# A minibinder against a Bacillota response regulator transcription factor

The binder covers a largely helical surface of its target, a response regulator transcription factor from Bacillota. The surface takes in the target's first helix, the start of a helix near its C-terminus and the neighbouring loops, and it mixes hydrophobic side chains with charged ones, many of them acidic. All structures and outcomes described here are predictions from a structural model, and none has been measured.

Target sequence: MTKILFVDDDERYQTVIKELLEVEGYTVVTAMNVASGLELYKNSKFDLVISDLKMETFDGLQFLQMIRKYNKQAKVIILTNSESPRDELRGLDLEASEYINKTTEIDIMLKRIERVLMMDVDAQPKREILRSNFEDLSLDLRNFRVKKNDVEYNLTQTEFNVLAYLMKNKNEVVSRETILEAVWNVSGTLGDIRAVDTYVKRIRSKLRISSIFTVRGVGYEWVEK

Starting binder sequence: SSGDSDAQLFQIRAKLIDRADKKFRREVRDARRAGDTALEARLVAEFWGFLVRVNSVFFPEKSAAEIEAMATRYVESALRKVQ

Co-folded model of the target and the binder:
């Protein structure tokens, strides 16, 4: 039976989330603060910790650090009311398993919790984020999430992969053939290099970015200023 | 944690109760089709307890008797909806 530690200092929110997770079949133990949460964590086994970010004395990211000193493979989700990309980047830099806004729709929140519980932590590489300061753009390579100017954008898997490839090869001209091979596997995409042009056009339109340059007769280049 | 509004909390409560109600009605229907009256009685008690726990936190000004009456009325209404 999956056992969750939930730390939040708001009694109504704590009760609602506890009952919600128990309706979904989880066993939930709650704490009102980090000190109580840490004591519970040390004295029992939990499959997941969920912590509010902003609490008195210690915040949820400090709690994450305390748990990780005790168990480096602990699965930890941070909940927040904040929409600041700096707070989210802090959570990713400290290797939180997931960072969820409290305004997130309940079914989406439950799905993200389920996904974290299914992760194989021993096999999982460290999370990698690609950034462009000029575009104010960040790509979460693990979760396929794109943010620009603190706003999340919806890209298809293929759009995301093309964008990530260009940014990984920043300031280098990459041929259409090279992009096709890297993003579409050769056996699966035996294809039309014009698909690359289509996806670059969609990426430019969706994100309204100027850093992808067409090099006529050659390919594309992410120019980082 | 600051920033949770009353309206937001009541919305989440309503969604929670709706999810629990749908699950409860489905489980009671299945218990009735199996002829398992002991299971139905347990499901009713559990759903009643759930309603009491949630509403006690959301309506601290109400007495325990008032909260229990609310839960009883809700369970009776939910049972009438079981097909």
């Amino acid at each position: 039976m999956t056992k969750i530690l939930f730390v939040d200092d708001d009694e109504r929110y704590q009760t609602v989330i506890k009952e919600l997770l128990e309706v979904e079949g989880y066993t939930v133990v709650t704490a009102m603060n980090v000190a109580s949460g840490l004591e519970l964590y040390k004295n029992s086994k939990f499959d997941l910790v969920i912590s509010d970010l902003k609490m008195e004395t210690f915040d949820g990211l400090q709690f994450l650090q305390m748990i990780r000193k005790y168990n480096k493979q602990a699965k930890v989700i941070i909940l927040t009311n904040s929409e600041s990309p700096r707070d989210e980047l802090r959570g990713l830099d400290l290797e939180a398993s997931e960072y969820i806004n409290k305004t997130t729709e309940i079914d989406i929140m439950l799905k993200r919790i389920e996904r974290v519980l299914m992760m194989d932590v021993d096999a999982q590489p460290k999370r990698e984020i690609l950034r462009s300061n000029f575009e104010d753009l960040s790509l979460d390579l693990r979760n396929f999430r794109v943010k620009k100017n603190d706003v999340e954008y919806n890209l298809t898997q293929t759009e995301f992969n093309v964008l990530a490839y260009l940014m990984k090869n920043k300031n280098e001209v990459v041929s259409r053939e090279t992009i096709l091979e890297a993003v579409w596997n050769v056996s699966g995409t035996l294809g039309d290099i014009r698909a690359v042009d289509t996806y670059v056009k969609r990426i430019r339109s969706k994100l309204r970015i100027s850093s992808i340059f067409t090099v006529r007769g050659v390919g594309y280049e992410w120019v980082e200023k | 944690s600051s920033g949770d509004s009353d309206a937001q909390l009541f919305q989440i409560r309503a969604k929670l109760i709706d999810r629990a109600d749908k699950k409860f009605r489905r489980e009671v229907r299945d218990a009735r089709r199996a002829g398992d009256t002991a299971l139905e009685a347990r499901l009713v008690a559990e759903f009643w307890g759930f309603l009491v726990r949630v509403n006690s936190v959301f309506f601290p000004e109400k007495s325990a008797a008032e909260i229990e009456a609310m839960a009883t009325r809700y369970v009776e209404s939910a049972l009438r909806k079981v097909q």

Helix 1 of the binder lies along the target's first helix, helix 2 meets that same helix from the side, and the N-terminal loop reaches into the target's loops. Each mutant carries one swap and is compared with the parent sequence, meaning the best design up to that point.

## Helix 1 and the N-terminal loop

With arginine 19 swapped to valine, the binder is predicted to hold the target more loosely than the parent sequence does. Arg19, on helix 1, forms salt bridges with target Glu24 and Asp107 and rests against Ile106, whereas the short valine only grazes Val23 and Glu24. Binder Lys15 takes over the pairing with Asp107, apparently without making up the loss, and the swap is dropped.

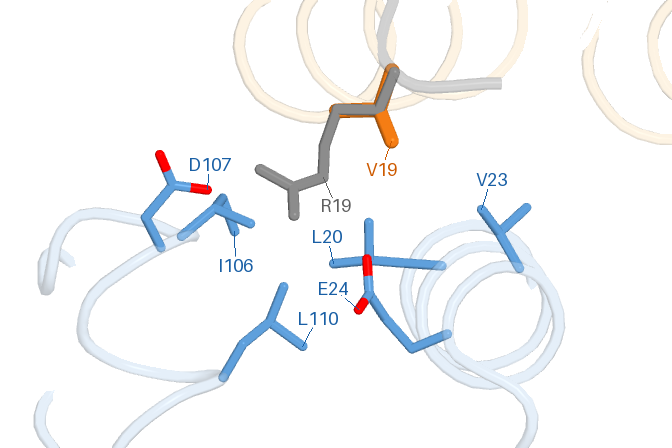
Arginine 19 (gray) to valine (orange), with target residues including Glu24, Ile106 and Asp107 in blue. Each close-up shows one of several predicted models, with close polar atoms joined by dashes; some don't hold up in repeat predictions, and the text doesn't count them.

If lysine 15 is changed to histidine, binding is expected to be comparable. Either side chain lies against target Ile106 from helix 1, and in the mutant binder Ile12 also reaches that residue. The contact seems not to depend on a full positive charge. Lys15 stays.

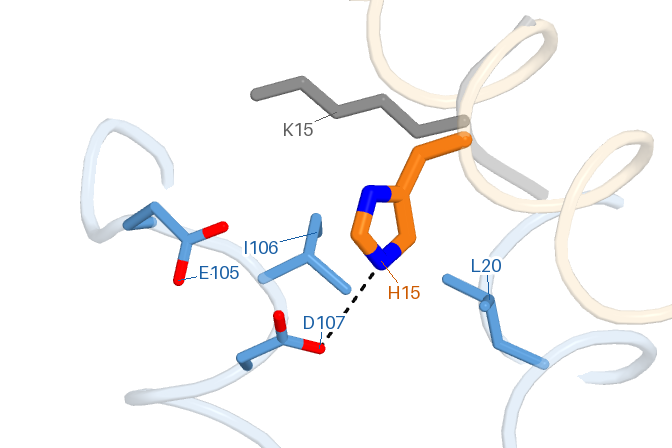
Lysine 15 to histidine, with target Leu20, Glu105, Ile106 and Asp107.

Lysine 23 to arginine, further along helix 1, yields a binder modelled as equivalent to the parent sequence. Lysine only brushes target Val23, while arginine lies against it and donates a hydrogen bond to its backbone. Losses elsewhere may cancel this gain, since binder Lys15 leaves target Ile106, and binder Leu16 and Val54 leave target Glu19. The swap is not kept.

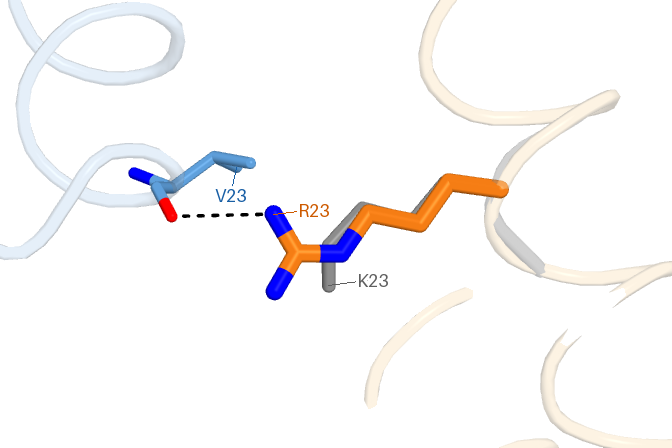
Lysine 23 to arginine beside target Val23, with the old binder laid onto the new pose.

Changing aspartate 4 to tyrosine, in the N-terminal loop, leaves the predicted hold neither tighter nor looser. Asp4 has mixed surroundings, with a salt bridge to target Lys102 and a hydrogen bond to Asn81, but the like charge of Asp10 close by. Tyrosine instead lies against target Tyr13 and Lys102 and hydrogen-bonds to the Lys102 backbone, while binder Ser2 gains contacts with target Asp10 and Lys102. The two arrangements appear to be of similar worth, and Asp4 remains.

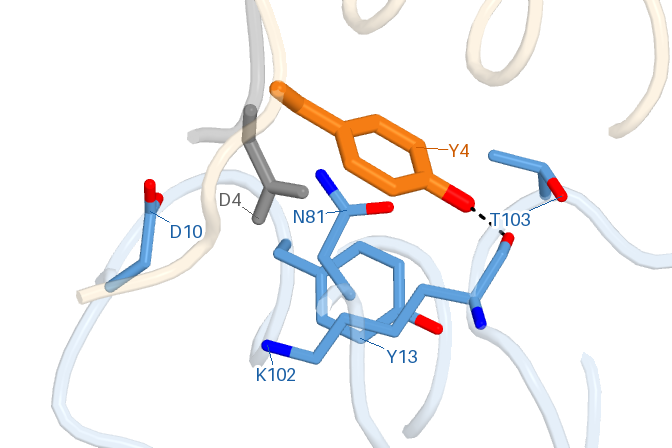
Aspartate 4 to tyrosine, with target Asp10, Tyr13, Asn81 and Lys102.

The arginine 19 to isoleucine mutant shows essentially no change from the parent sequence in computed binding. The salt bridges to target Glu24 and Asp107 disappear, and isoleucine only skims Leu20, Val23, Glu24 and Ile106. Those bridges therefore seem dispensable. Slightly greater hydrophobic reach may be why isoleucine fares better than valine, although such light contacts cannot settle the point. The parent sequence is unchanged.

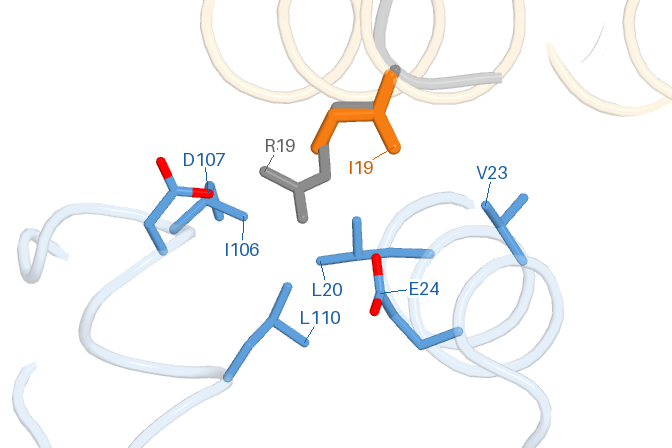
Arginine 19 to isoleucine, with target Leu20, Val23, Glu24, Ile106 and Asp107.

## Along the target's first helix

With leucine 9 swapped to phenylalanine, binding is predicted to be looser than for the parent sequence. Leu9, early in helix 1, fits against target Arg12 and Tyr13. The ring keeps Arg12 but trades Tyr13 for Val16, and binder Leu16 loses its own contact with Val16. Binder Ser1 and Val57 also lose contacts, while residues 19, 20 and 23 gain some. Such scattered changes suggest that the bulkier side chain shifts how the binder sits. Leu9 is retained.

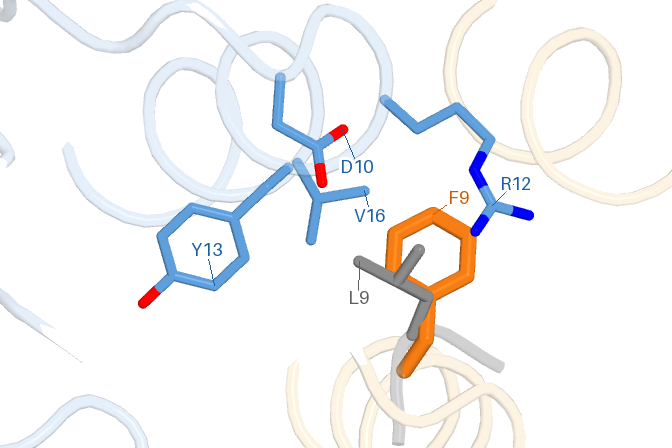
Leucine 9 to phenylalanine, with target Asp10, Arg12, Tyr13 and Val16.

If arginine 53 is changed to histidine, binding is expected to be poorer. Arg53 extends from helix 2 to form a salt bridge with target Glu19. Histidine, shorter and mostly neutral, touches Thr15 and Glu19 without forming the bridge, and binder Val54 also loses Glu19. The missing charge pair is the probable cause, and Arg53 stays.

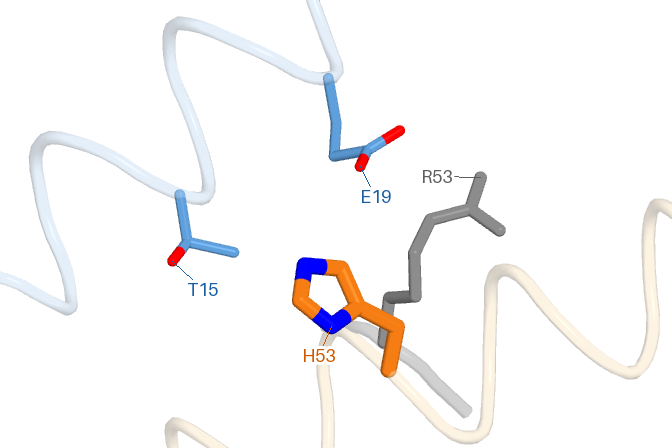
Arginine 53 to histidine, with target Thr15 and Glu19.

Arginine 19 to tyrosine yields a binder predicted to be tighter. In place of arginine's salt bridges to target Glu24 and Asp107, the ring settles among Leu20, Glu24, Ile106 and Leu110, with a hydrogen bond to Glu24. Binder Lys23 and Phe50 also close onto target Val23. Tyrosine plausibly suits this site because it covers the hydrophobic patch between the two target helices while still offering a polar group to the acidic rim. This mutant becomes the parent sequence.

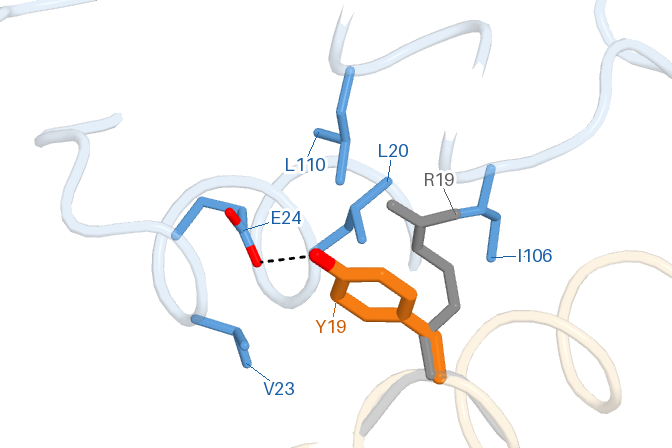
Arginine 19 to tyrosine, with target Leu20, Glu24, Ile106 and Leu110, and the old binder laid onto the new pose.

Changing tyrosine 19 to glutamine makes the computed hold far looser. Glutamine makes only glancing contact with target Ile106 and Asp107, giving up both the ring's packing and its hydrogen bond to Glu24, and binder Phe50 comes away from target Val23. A smaller, flexible, polar side chain appears to be a poor cover for this patch. Tyr19 is kept.

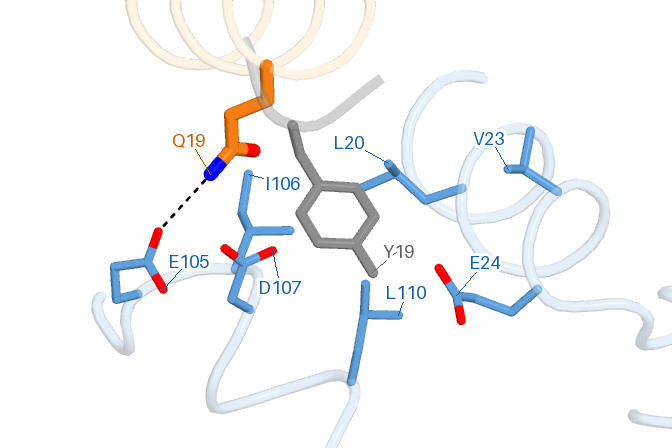
Tyrosine 19 to glutamine, with target Leu20, Glu24, Ile106, Asp107 and Leu110.

The isoleucine 12 to leucine mutant is a predicted improvement on the parent sequence. Both isomers reach from helix 1 to target Tyr13 and Val16, so the local contacts do not explain the gain. Moving the branch point away from the backbone may let the helix sit more comfortably, as binder Ser1, Leu16 and Tyr19 pick up target Lys54, Glu19 and Val23, respectively. Leu12 is carried forward alongside Tyr19.

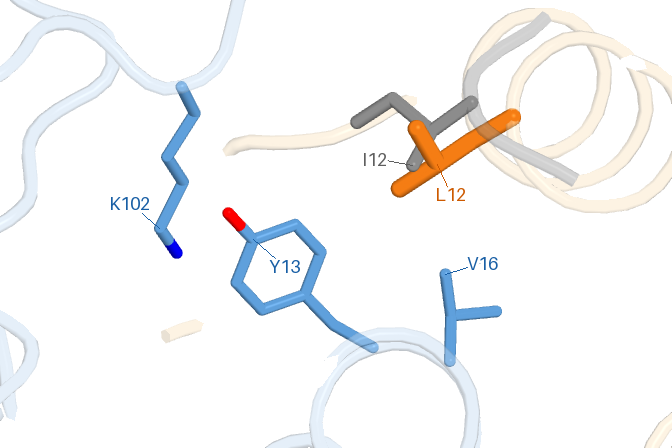
Isoleucine 12 to leucine, with target Tyr13, Val16 and Lys102.

With arginine 53 swapped to lysine, the binder is modelled as looser than the parent sequence. Lysine keeps the positive charge, yet like histidine it lies against target Thr15 and Glu19 without a salt bridge. Helix 1 gains some contacts, but binder Asp6 loses its bridge to target Arg12 and binder Ser1 leaves target Lys54. Together, the two swaps at this position suggest that pairing with Glu19 depends on the reach and shape of arginine's guanidinium group. Arg53 remains.

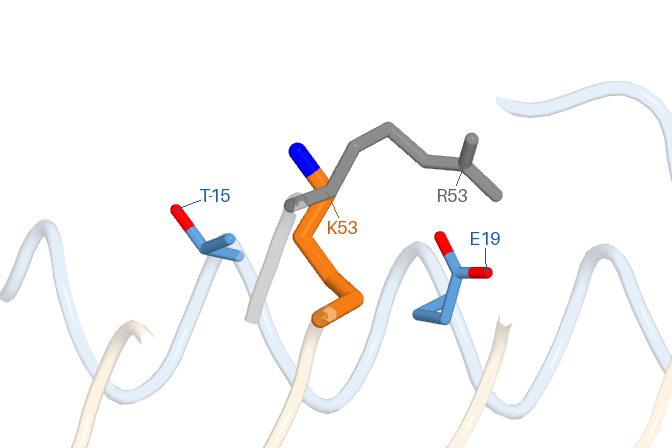
Arginine 53 to lysine, with target Thr15 and Glu19.

If tyrosine 19 is changed to leucine, the expected binding is poorer. Tyrosine spans target Leu20, Val23, Glu24, Ile106 and Leu110, whereas leucine scarcely reaches Leu20 and cannot hydrogen-bond to Glu24. Binder Lys23 and Phe50 also lose target Val23, and binder Leu12 loses target Val16. Hydrophobic character alone seems unable to replace the long, polar-tipped ring, and the swap is set aside.

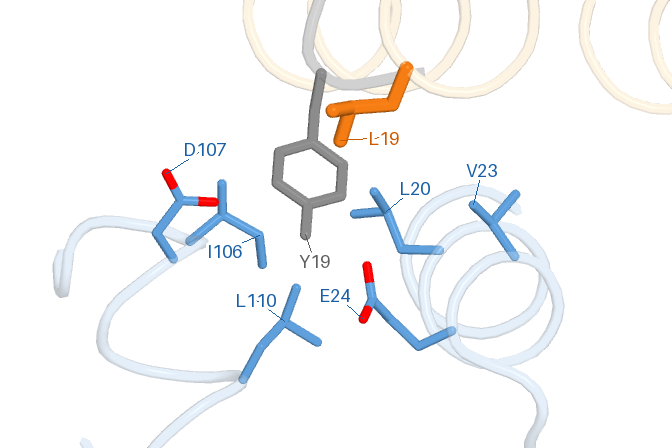
Tyrosine 19 to leucine, with target Leu20, Val23, Glu24, Ile106 and Leu110.

## The N-terminal loop and the target's loops

Aspartate 4 to leucine yields a binder computed to be tighter. In the current parent sequence, Asp4 has only marginal contact with target Tyr13, Asn81 and Lys102, and no salt bridge. Leucine nestles against Tyr13 and Lys102. The backbone of binder Ser2 gains a hydrogen bond to Lys102, while binder Ser1 lets go of target Asp52 and Lys54. Replacing an unpaired charge may help, which would fit the neutral result for tyrosine at a stage when Asp4 still has a partner. Leu4 joins the parent sequence.

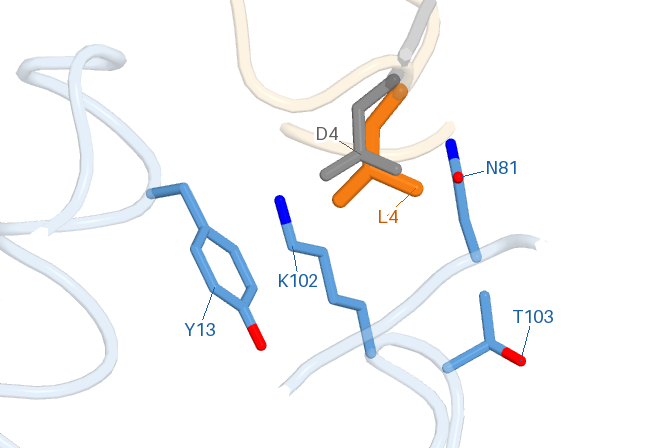
Aspartate 4 to leucine, with target Tyr13, Asn81, Lys102 and Thr103.

Changing leucine 4 to glutamine has no clear effect on the predicted hold. Leucine's packing gives way to light contact with target Tyr13, Asn81 and Lys102, while binder Leu12 regains target Val16. Since a neutral polar residue does about as well, leucine's advantage over aspartate may owe more to removing the charge than to adding packing. Leu4 stays.

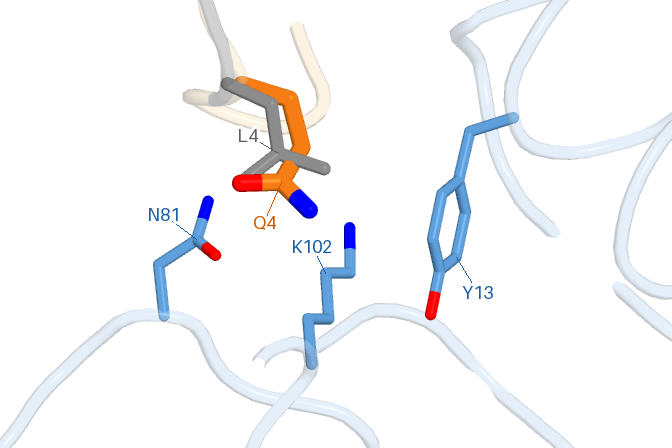
Leucine 4 to glutamine, with target Tyr13, Asn81 and Lys102, and the old binder laid onto the new pose.

The glycine 3 to histidine mutant is modelled as level with the parent sequence. Glycine hardly meets target Asn81, whereas histidine hydrogen-bonds to Asp9, rests on Asp10 and bonds to Asn81 through its backbone. Binder Leu12 gains target Val16 and Ile106, but binder Ser2 loses its packing and a hydrogen bond at target Asp10. The loop may simply be exchanging one set of polar contacts for another, and Gly3 is retained.

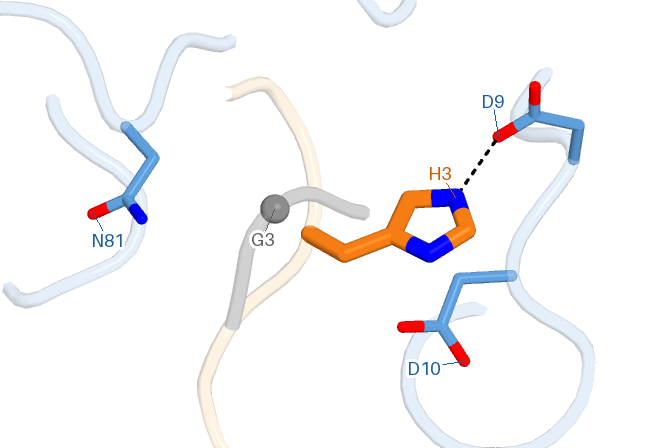
Glycine 3 to histidine, with target Asp9, Asp10 and Asn81.

## The middle of helix 1

With leucine 16 swapped to tyrosine, the binder is predicted to be looser than the parent sequence. Leu16 sits centrally, against target Val16, Glu19 and Leu20. Tyrosine keeps Val16 and Leu20 but leaves Glu19 for Ile17 and Ile106. On either side, binder Leu9 loses target Arg12 and binder Tyr19 loses target Val23. The larger ring may wedge the helices apart, or place its hydroxyl in nonpolar surroundings. The swap is dropped.

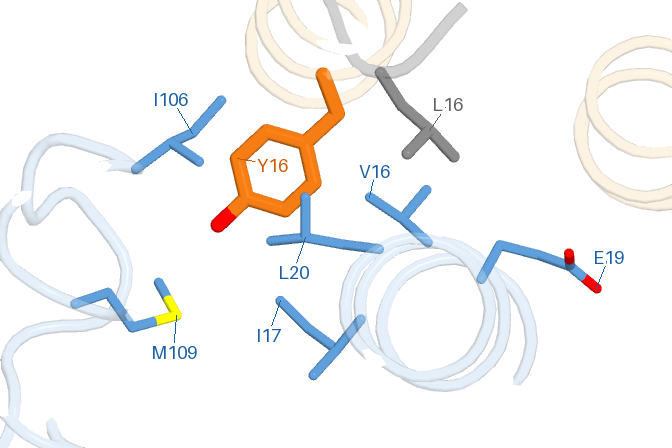
Leucine 16 to tyrosine, with target Val16, Ile17, Glu19, Leu20 and Ile106.

If alanine 20 is changed to tyrosine, binding is expected to be much the same. Alanine just reaches target Val23, and tyrosine makes fuller contact with it. However, binder Tyr19 and Phe50 both lose Val23, and binder Leu16 loses target Glu19, so the new ring appears to displace existing packing. Ala20 is kept.

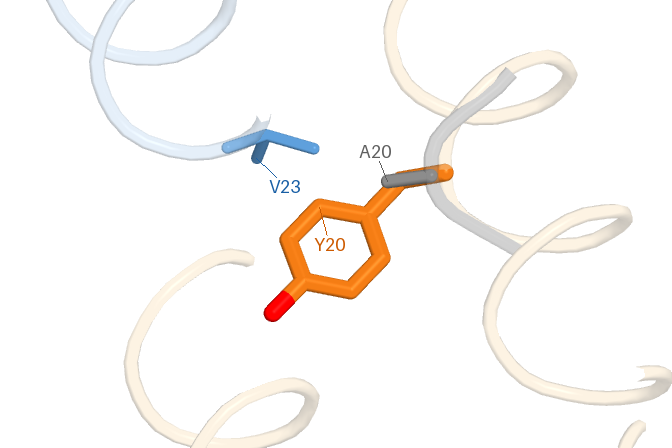
Alanine 20 to tyrosine beside target Val23.

## The interface as a whole

The best design of the series combines aspartate 4 to leucine, isoleucine 12 to leucine and arginine 19 to tyrosine. It is predicted to bind far better than the starting binder, and its interface is modelled with confidence.

Final binder sequence: SSGLSDAQLFQLRAKLIDYADKKFRREVRDARRAGDTALEARLVAEFWGFLVRVNSVFFPEKSAAEIEAMATRYVESALRKVQ

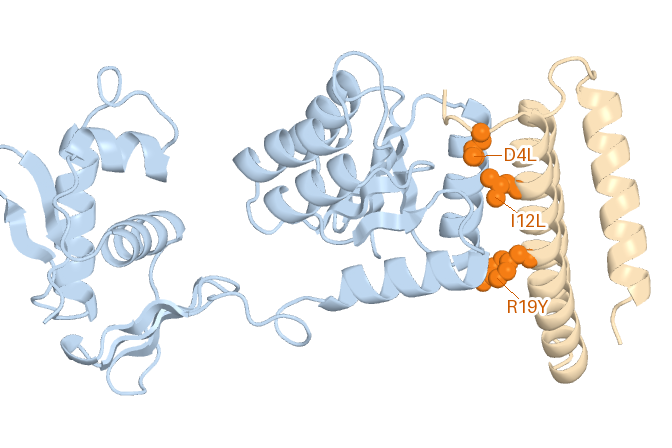
The final complex, with the target in pale blue, the binder in pale orange and the side chains that differ from the start as orange spheres.

The predictions favor a binder that lays aliphatic side chains of moderate size along target Tyr13, Val16 and Leu20. Leucine is the preferred residue among those tried at binder positions 9, 12 and 16, and the aromatic replacements at 9 and 16 weaken predicted binding. Position 19 instead favors tyrosine, which covers target Leu20, Ile106 and Leu110 and hydrogen-bonds to Glu24. Smaller aliphatic residues there, and glutamine especially, are best avoided.

On helix 2, the predictions favor arginine at position 53 opposite target Glu19, with neither lysine nor histidine an adequate substitute. Binder Phe50, Val54, Val57 and Phe58 supply the surrounding packing, though no mutant tests them. In the N-terminal loop, an uncharged residue such as leucine or glutamine suits position 4. The swaps tried at positions 3, 15, 20 and 23 make little difference even where they add contacts, so the predictions favor preserving the fit of the central leucines, Tyr19 and Arg53 over enlarging side chains at the edges.